# Binder substitutions against a DNA repair methyltransferase

A proline in a surface loop marks this site on methylated-DNA--protein-cysteine methyltransferase from Aureispira. Around it lie short strands and a helix bearing several leucines.

Target sequence: MKTYYNSPIGRFVITGSMQKITSIRIDDTVQNFSGQLAPYMMQCVKELDAYFNEGLEQFSVELDLSQGTKFQQQVWNELLNIPYGRTSTYLKIAEKVSSKRAVRAVGRCVGNNPFAIIAPCHRVIGTDGSLTGFAYGLEAKRLLLELEKSKLYGKQNKLF

Starting binder, a helical miniprotein of 64 residues: MRMSREDRRLYRRALRRAKRALKRPGLDPNRREIVEFHRRRLKNGHPPRVYYRMLLFMVRRFAQ

Co-folded model of the target and the binder:
Amino acid sequence: MKTYYNSPIGRFVITGSMQKITSIRIDDTVQNFSGQLAPYMMQCVKELDAYFNEGLEQFSVELDLSQGTKFQQQVWNELLNIPYGRTSTYLKIAEKVSSKRAVRAVGRCVGNNPFAIIAPCHRVIGTDGSLTGFAYGLEAKRLLLELEKSKLYGKQNKLF
Amino acid sequence: MRMSREDRRLYRRALRRAKRALKRPGLDPNRREIVEFHRRRLKNGHPPRVYYRMLLFMVRRFAQ
């Protein structure tokens, strides 16, 4: 089952099976698809729209983490623990999942995250504060972080 | 519209760039649909300021 969400940073292609999201990625060249959507897929689109436009902080949709290796699942679960508007580091995730020696492997898992936005790989940065990488470019990563910080003030705050 | 002066500038710039992109005959049809969706949304809503900057980034990427 597949659908699309036109975000301000690109078209998200969303796939789902058995009541779980299996992939969310930007692909602007994929044709839109119009078909019957199960409620969980419609909810995913609604929540992505609320994330970009209404400051949604927590997603309710379930992700199919079982497609990953055990190590990938551990890394993706740690991504899900990073709160809206906050960041973590590749090193902190490596220490939680395995050890400091796993930092490069964690970086690969974070970079290959199949669940853009909902598993918030954009919230993972270097210990020196550098953005280091993002599947959709560092400018998009910076803008997502700025979005999350700006939403905490509402429409009449200084950031608006 | 009751936006700050800076927000009005970003809005106008985002709208202008979207309109310019839509006039390009070589713009990919799917990207054209995406740009048109956001052009209509800009006219009918009041998104956060960073939304305008995201649109400017996206439209620039589509134009390259």

The structures and binding outcomes here all come from computation, not experiment. Each step makes substitutions in the working design, the best so far, and is compared with it.

## 1. What do E33R and R53Y do together?

The binder's Glu33 forms a salt bridge with target Arg11, and its Arg53 forms one with target Glu146. Predicted binding is far weaker, and both substitutions are dropped. The pose shifts, Arg33 finds no stable partner, and Tyr53 only grazes target Leu143. Lost charge pairing is a likely cause, though neither substitution is isolated.

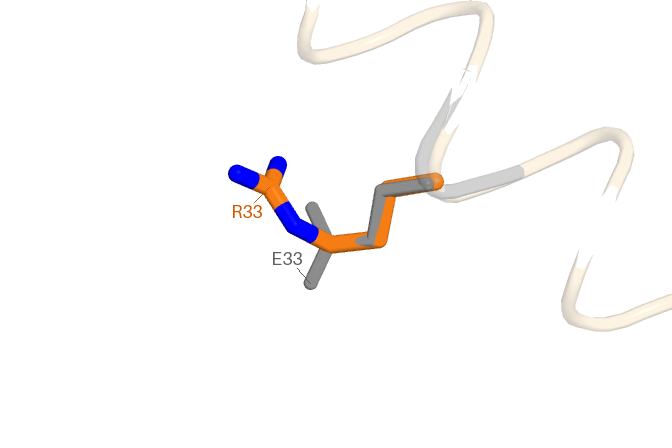
E33R, with the old binder overlaid on the new pose, shows the old side chain in gray and the new in orange; target residues, blue in close-ups, are too distant to appear. Here and below, any dashes link polar atoms that lie close in one sampled model; some don't hold up in repeat predictions, and the text doesn't count them.

## 2. How does H38N fare?

His38, in the binder's second helix, hydrogen-bonds to the backbone of target Ser7 and rests against Pro8. The modelled interaction gets stronger, so H38N enters the working design. Asn38 keeps both contacts and also bonds to the backbone of target Asn6. Its compact amide, both donor and acceptor, probably suits this exposed backbone.

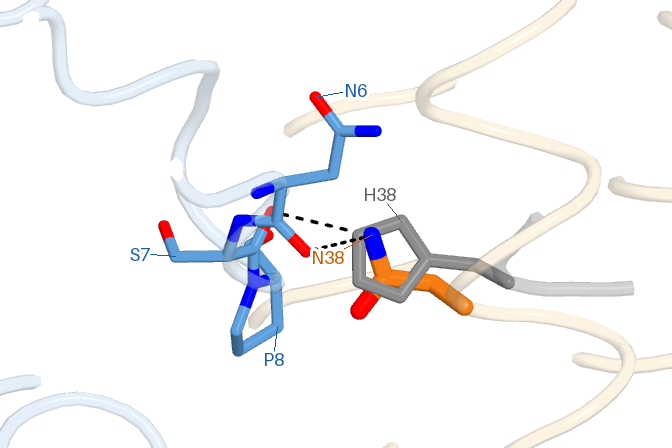
H38N is shown beside target Asn6, Ser7 and Pro8.

## 3. What follows from M54L?

Met54, in the binder's third helix, nestles among target Pro8, Ile9, Phe52, Leu143, Leu144 and Leu147. The substitution is expected to hurt, and methionine stays. Leu54 reaches only Pro8 and Leu143, suggesting that this pocket needs a long, flexible chain as well as hydrophobicity.

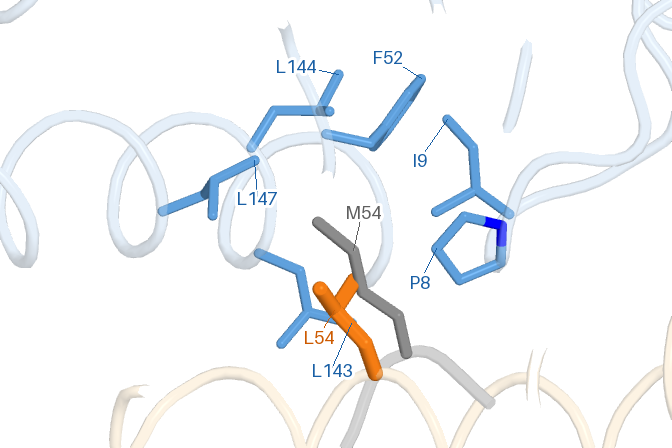
M54L is shown among target Pro8, Ile9, Phe52, Leu143, Leu144 and Leu147.

## 4. What is the effect of V50A?

The binder's Val50 lies against Leu143, Glu146 and Leu147 on the target helix. The variant ranks worse and is set aside. Ala50 loses Leu143, so it probably covers too little of this largely nonpolar surface.

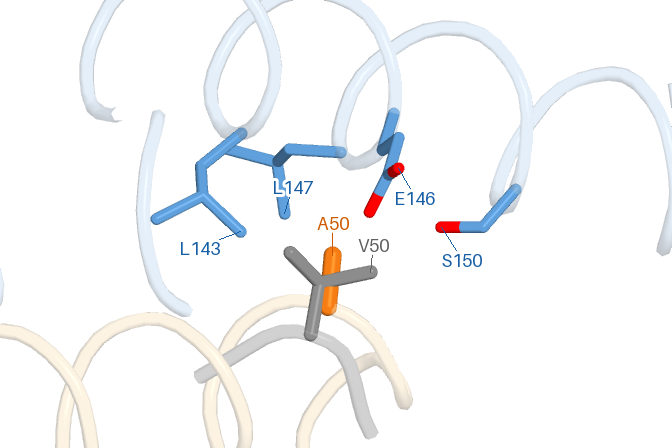
V50A is shown with target Leu143, Glu146, Leu147 and Ser150.

## 5. What happens with N30A?

Asn30, early in the binder's second helix, hydrogen-bonds to target Arg11 and the Thr29 backbone, and touches Gln31. Alanine is predicted to be tolerated, but without a gain it is not adopted. Ala30 rests against target Thr29 and Gln31. The hydrogen bonds seem dispensable, perhaps offset by this packing and alanine's preference for helices.

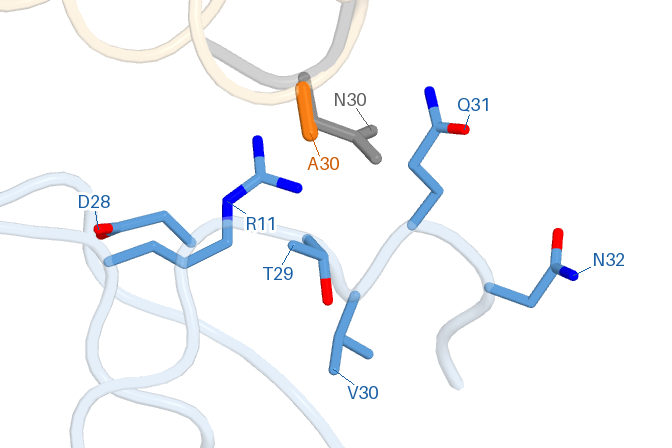
N30A is shown near target Arg11 and the loop from Asp28 to Asn32.

## 6. How do N38T and H46S fare together?

The binder's Asn38 bonds to the backbone of target Asn6 and Ser7, while His46, in a binder loop, brushes target Asn53. The pair is predicted to be severely damaging and is discarded. In a shifted pose, Thr38 meets target Leu159 and Phe160, and Ser46 has no lasting contact. Threonine may be too short for asparagine's role, but H46S could also contribute.

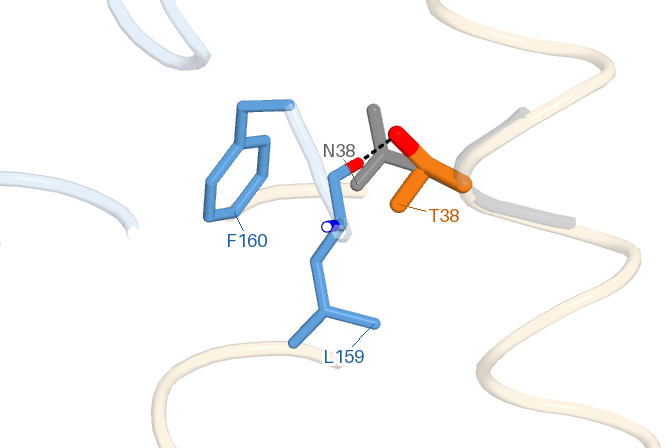
N38T is shown near target Leu159 and Phe160, with the old binder overlaid on the new pose.

## 7. What does P47Y do?

Pro47, in the same binder loop, only skims target Asn53. Predicted binding is weaker, so proline remains. Tyr47 makes equally little contact, while the binder's second helix loses contacts with target Tyr5, Asn6 and Arg11. Proline's rigidity may help position the neighbouring helices.

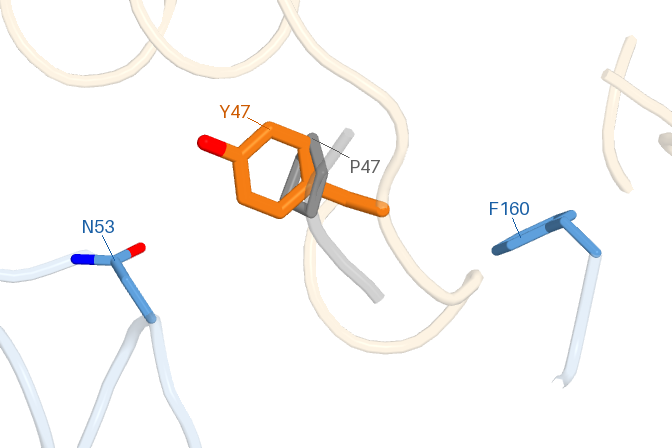
P47Y is shown near target Asn53 and Phe160, with the old binder overlaid on the new pose.

## 8. What about V50I?

The binder's Val50 contacts target Leu143, Glu146 and Leu147. With isoleucine the design ranks far worse, and valine is retained. Ile50 touches the same residues, but binder Asn38 loses target Pro8 and the Asn6 backbone. The extra bulk may lever the binder out of position; together with V50A, this suggests a narrow size preference.

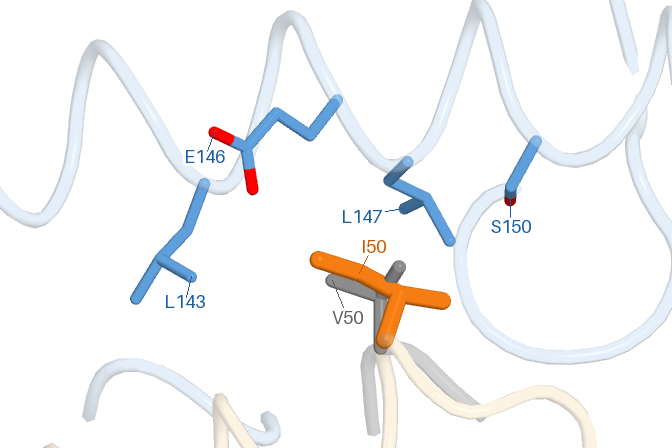
V50I is shown with target Leu143, Glu146, Leu147 and Ser150.

## 9. What comes of pairing P47Y with R53L?

The binder's Pro47 grazes target Asn53, and its Arg53 lies against target Leu143 while pairing with Glu146. The modelled interaction gets weaker, and neither substitution is kept. Tyr47 has no steady partner, and Leu53 keeps the packing without the salt bridge. Since P47Y alone also ranks worse, leucine's share is uncertain.

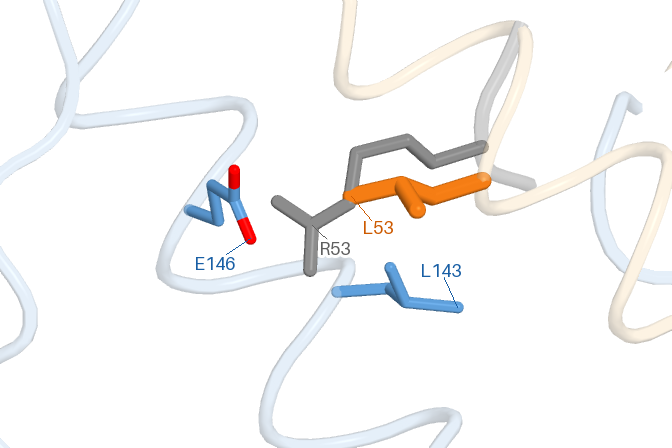
R53L is shown beside target Leu143 and Glu146.

## 10. How do N30G and F37V combine?

The binder's Asn30 bonds to target Arg11 and Thr29, and its Phe37 covers target Tyr5 and Asn6. This combination is expected to hurt greatly and is rejected. Gly30 hardly meets the target, and Val37 makes no stable contact. Losing the broad aromatic ring and loosening the helix could both matter.

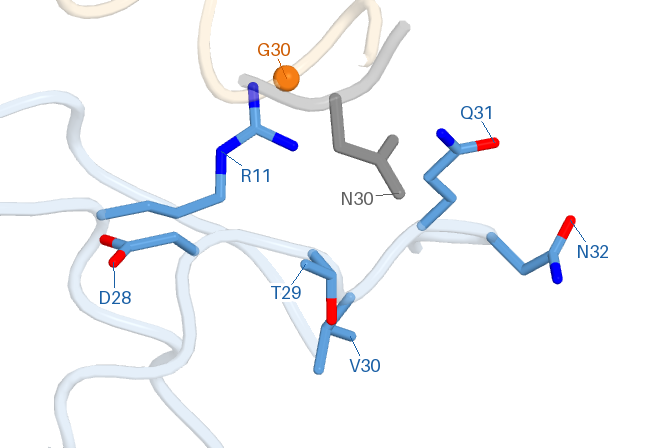
N30G is shown near target Arg11 and the loop from Asp28 to Asn32.

## 11. What do I34V and M54R bring?

The binder's Ile34 sits against target Asn6, Arg11 and Asp28, and its Met54 fills the hydrophobic pocket. The variant ranks far worse and goes no further. No reliable pose emerges, so new contacts cannot be assigned. Burying arginine's charge would plausibly be costly, but I34V is not tested separately.

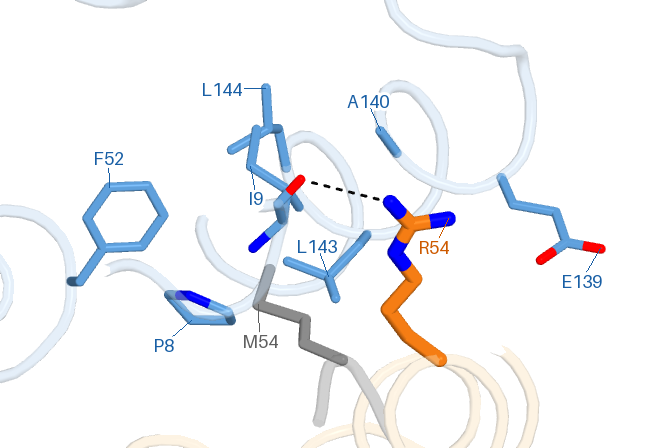
M54R is shown with target residues including Pro8, Ile9, Phe52, Leu143 and Leu144.

## 12. What is the result of E33Q with M58T?

The binder's Glu33 pairs with target Arg11, and its Met58 lies over target Pro8 and Ile9. Together the substitutions are predicted to be damaging, so both are left out. Gln33 keeps a hydrogen bond to Arg11, and Thr58 bonds to the Pro8 backbone. These bonds may not repay the lost charge pairing and nonpolar cover, though the two effects cannot be separated.

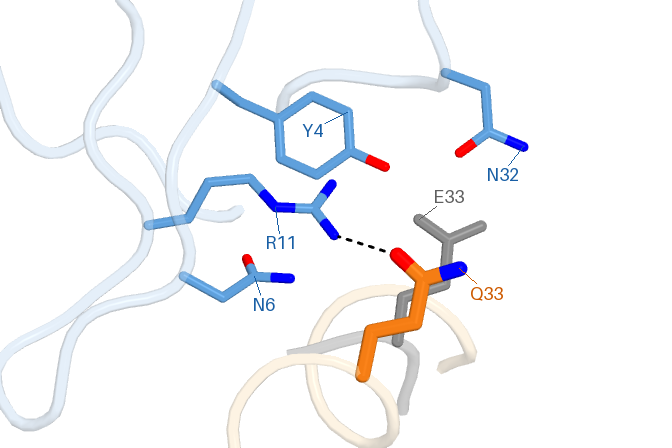
E33Q is shown with target Tyr4, Asn6, Arg11 and Asn32.

## 13. What does R61A mean for the interface?

Arg61, late in the binder's third helix, bonds to the backbone of target Ile9 and forms a salt bridge with Asp28. Predicted binding is about the same, and the working design keeps arginine. Ala61 has no persistent contact, but binder Arg31 now pairs with target Asp28, which may compensate.

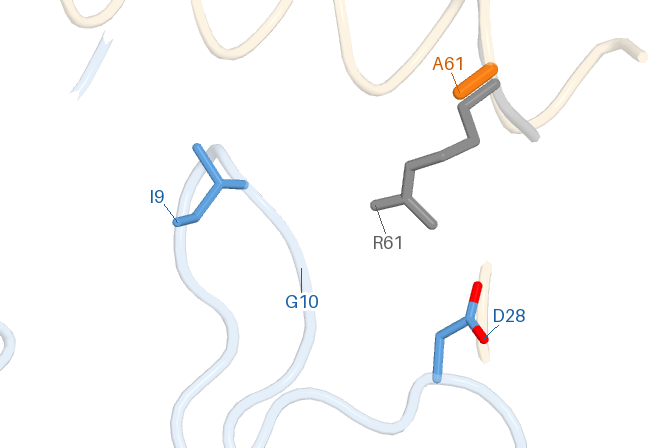
R61A is shown near target Ile9, Gly10 and Asp28.

## 14. How does N30V compare?

The binder's Asn30 contacts target Arg11, Thr29 and Gln31. The modelled interaction gets much weaker, and valine is not taken up. Val30 leans on Arg11 in a shifted pose, and binder Asn38 loses its bond to target Asn6. Because alanine is tolerated, valine's branched shape and poorer fit in helices are likelier causes than lost hydrogen bonds.

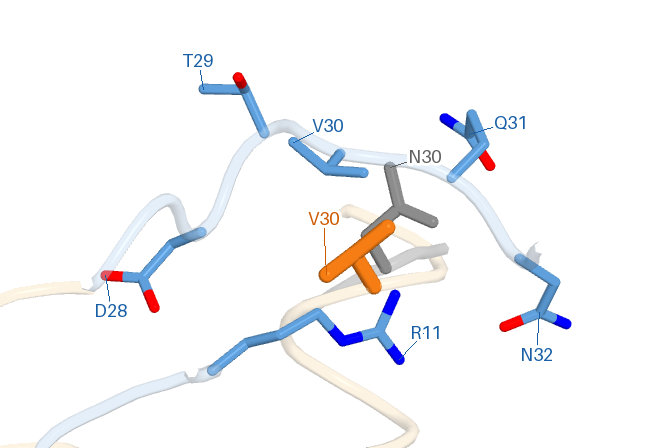
N30V is shown near target Arg11 and the loop from Asp28 to Asn32.

## 15. What does N30G do alone?

Here glycine alone replaces the binder's Asn30, the partner of target Arg11, Thr29 and Gln31. The design ranks worse, so asparagine stays. Gly30 just brushes Arg11 and Gln31; unlike alanine, it offers little packing and may loosen the helix. The larger drop in step 10 suggests that F37V adds its own cost there.

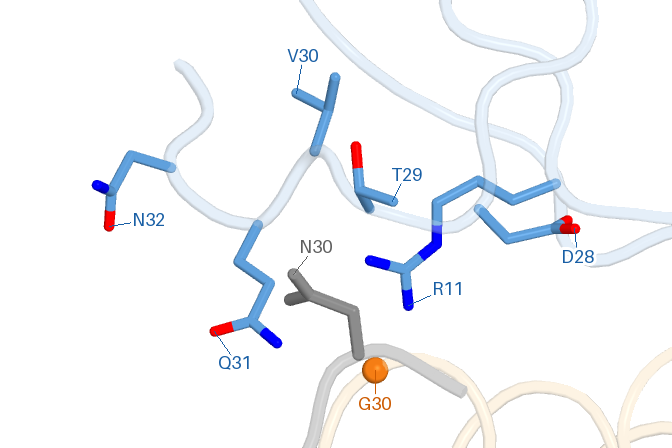
N30G, made alone, is shown near target Arg11 and the loop from Asp28 to Asn32.

## 16. How do M3Q and L55V fare together?

Met3, in the binder's first helix, has no steady target contact, and its Leu55 lightly touches target Pro8. The pair is predicted to be advantageous, and both join the working design. Gln3 grazes target Asn157 and Lys158, and Val55 still skims Pro8. Binder Tyr51 gains target Phe52, while binder Met58 loses target Ile9. These small changes do not clearly explain the gain, and neither substitution can be credited alone.

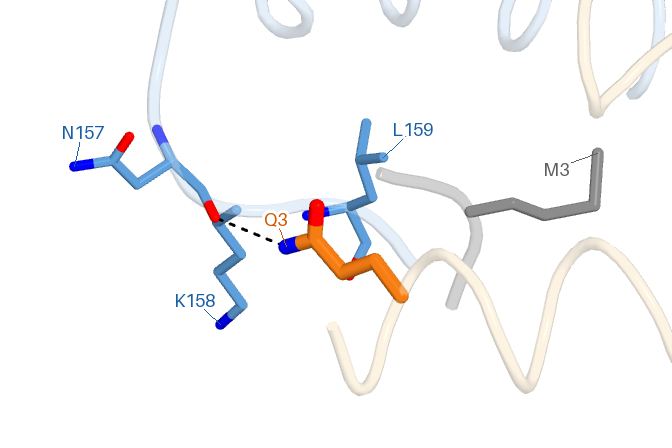
M3Q is shown near target Asn157, Lys158 and Leu159, with the old binder overlaid on the new pose.

## What does this target want from a binder?

The best design carries M3Q, H38N and L55V. It ranks far better than the start, with a confidently predicted interface.

Final sequence: MRQSREDRRLYRRALRRAKRALKRPGLDPNRREIVEFNRRRLKNGHPPRVYYRMVLFMVRRFAQ

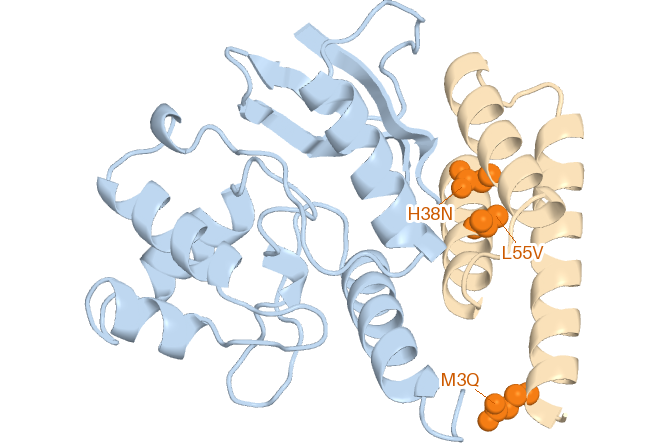
The final complex shows the target in pale blue and the binder in pale orange, with side chains that differ from the start as orange spheres.

The predictions favor a closely fitted hydrophobic centre: binder Met54 in the pocket between target Pro8 and Leu147, with valine at binder position 50 beside it. Binder Tyr51, Phe57 and Met58 add surrounding packing, although none is tested alone.

Along the target's Tyr5 to Pro8 stretch, they favor asparagine at binder position 38 for backbone hydrogen bonds, and probably the ring of binder Phe37. The salt bridges from binder Glu33 to target Arg11 and binder Arg53 to target Glu146 look worth keeping, though that evidence comes only from paired substitutions. Binder positions 30 and 61 each tolerate alanine.

In the binder, the predictions argue against shortening or charging position 54, shrinking or enlarging position 50, replacing the loop's Pro47 with tyrosine, and placing glycine or valine at position 30.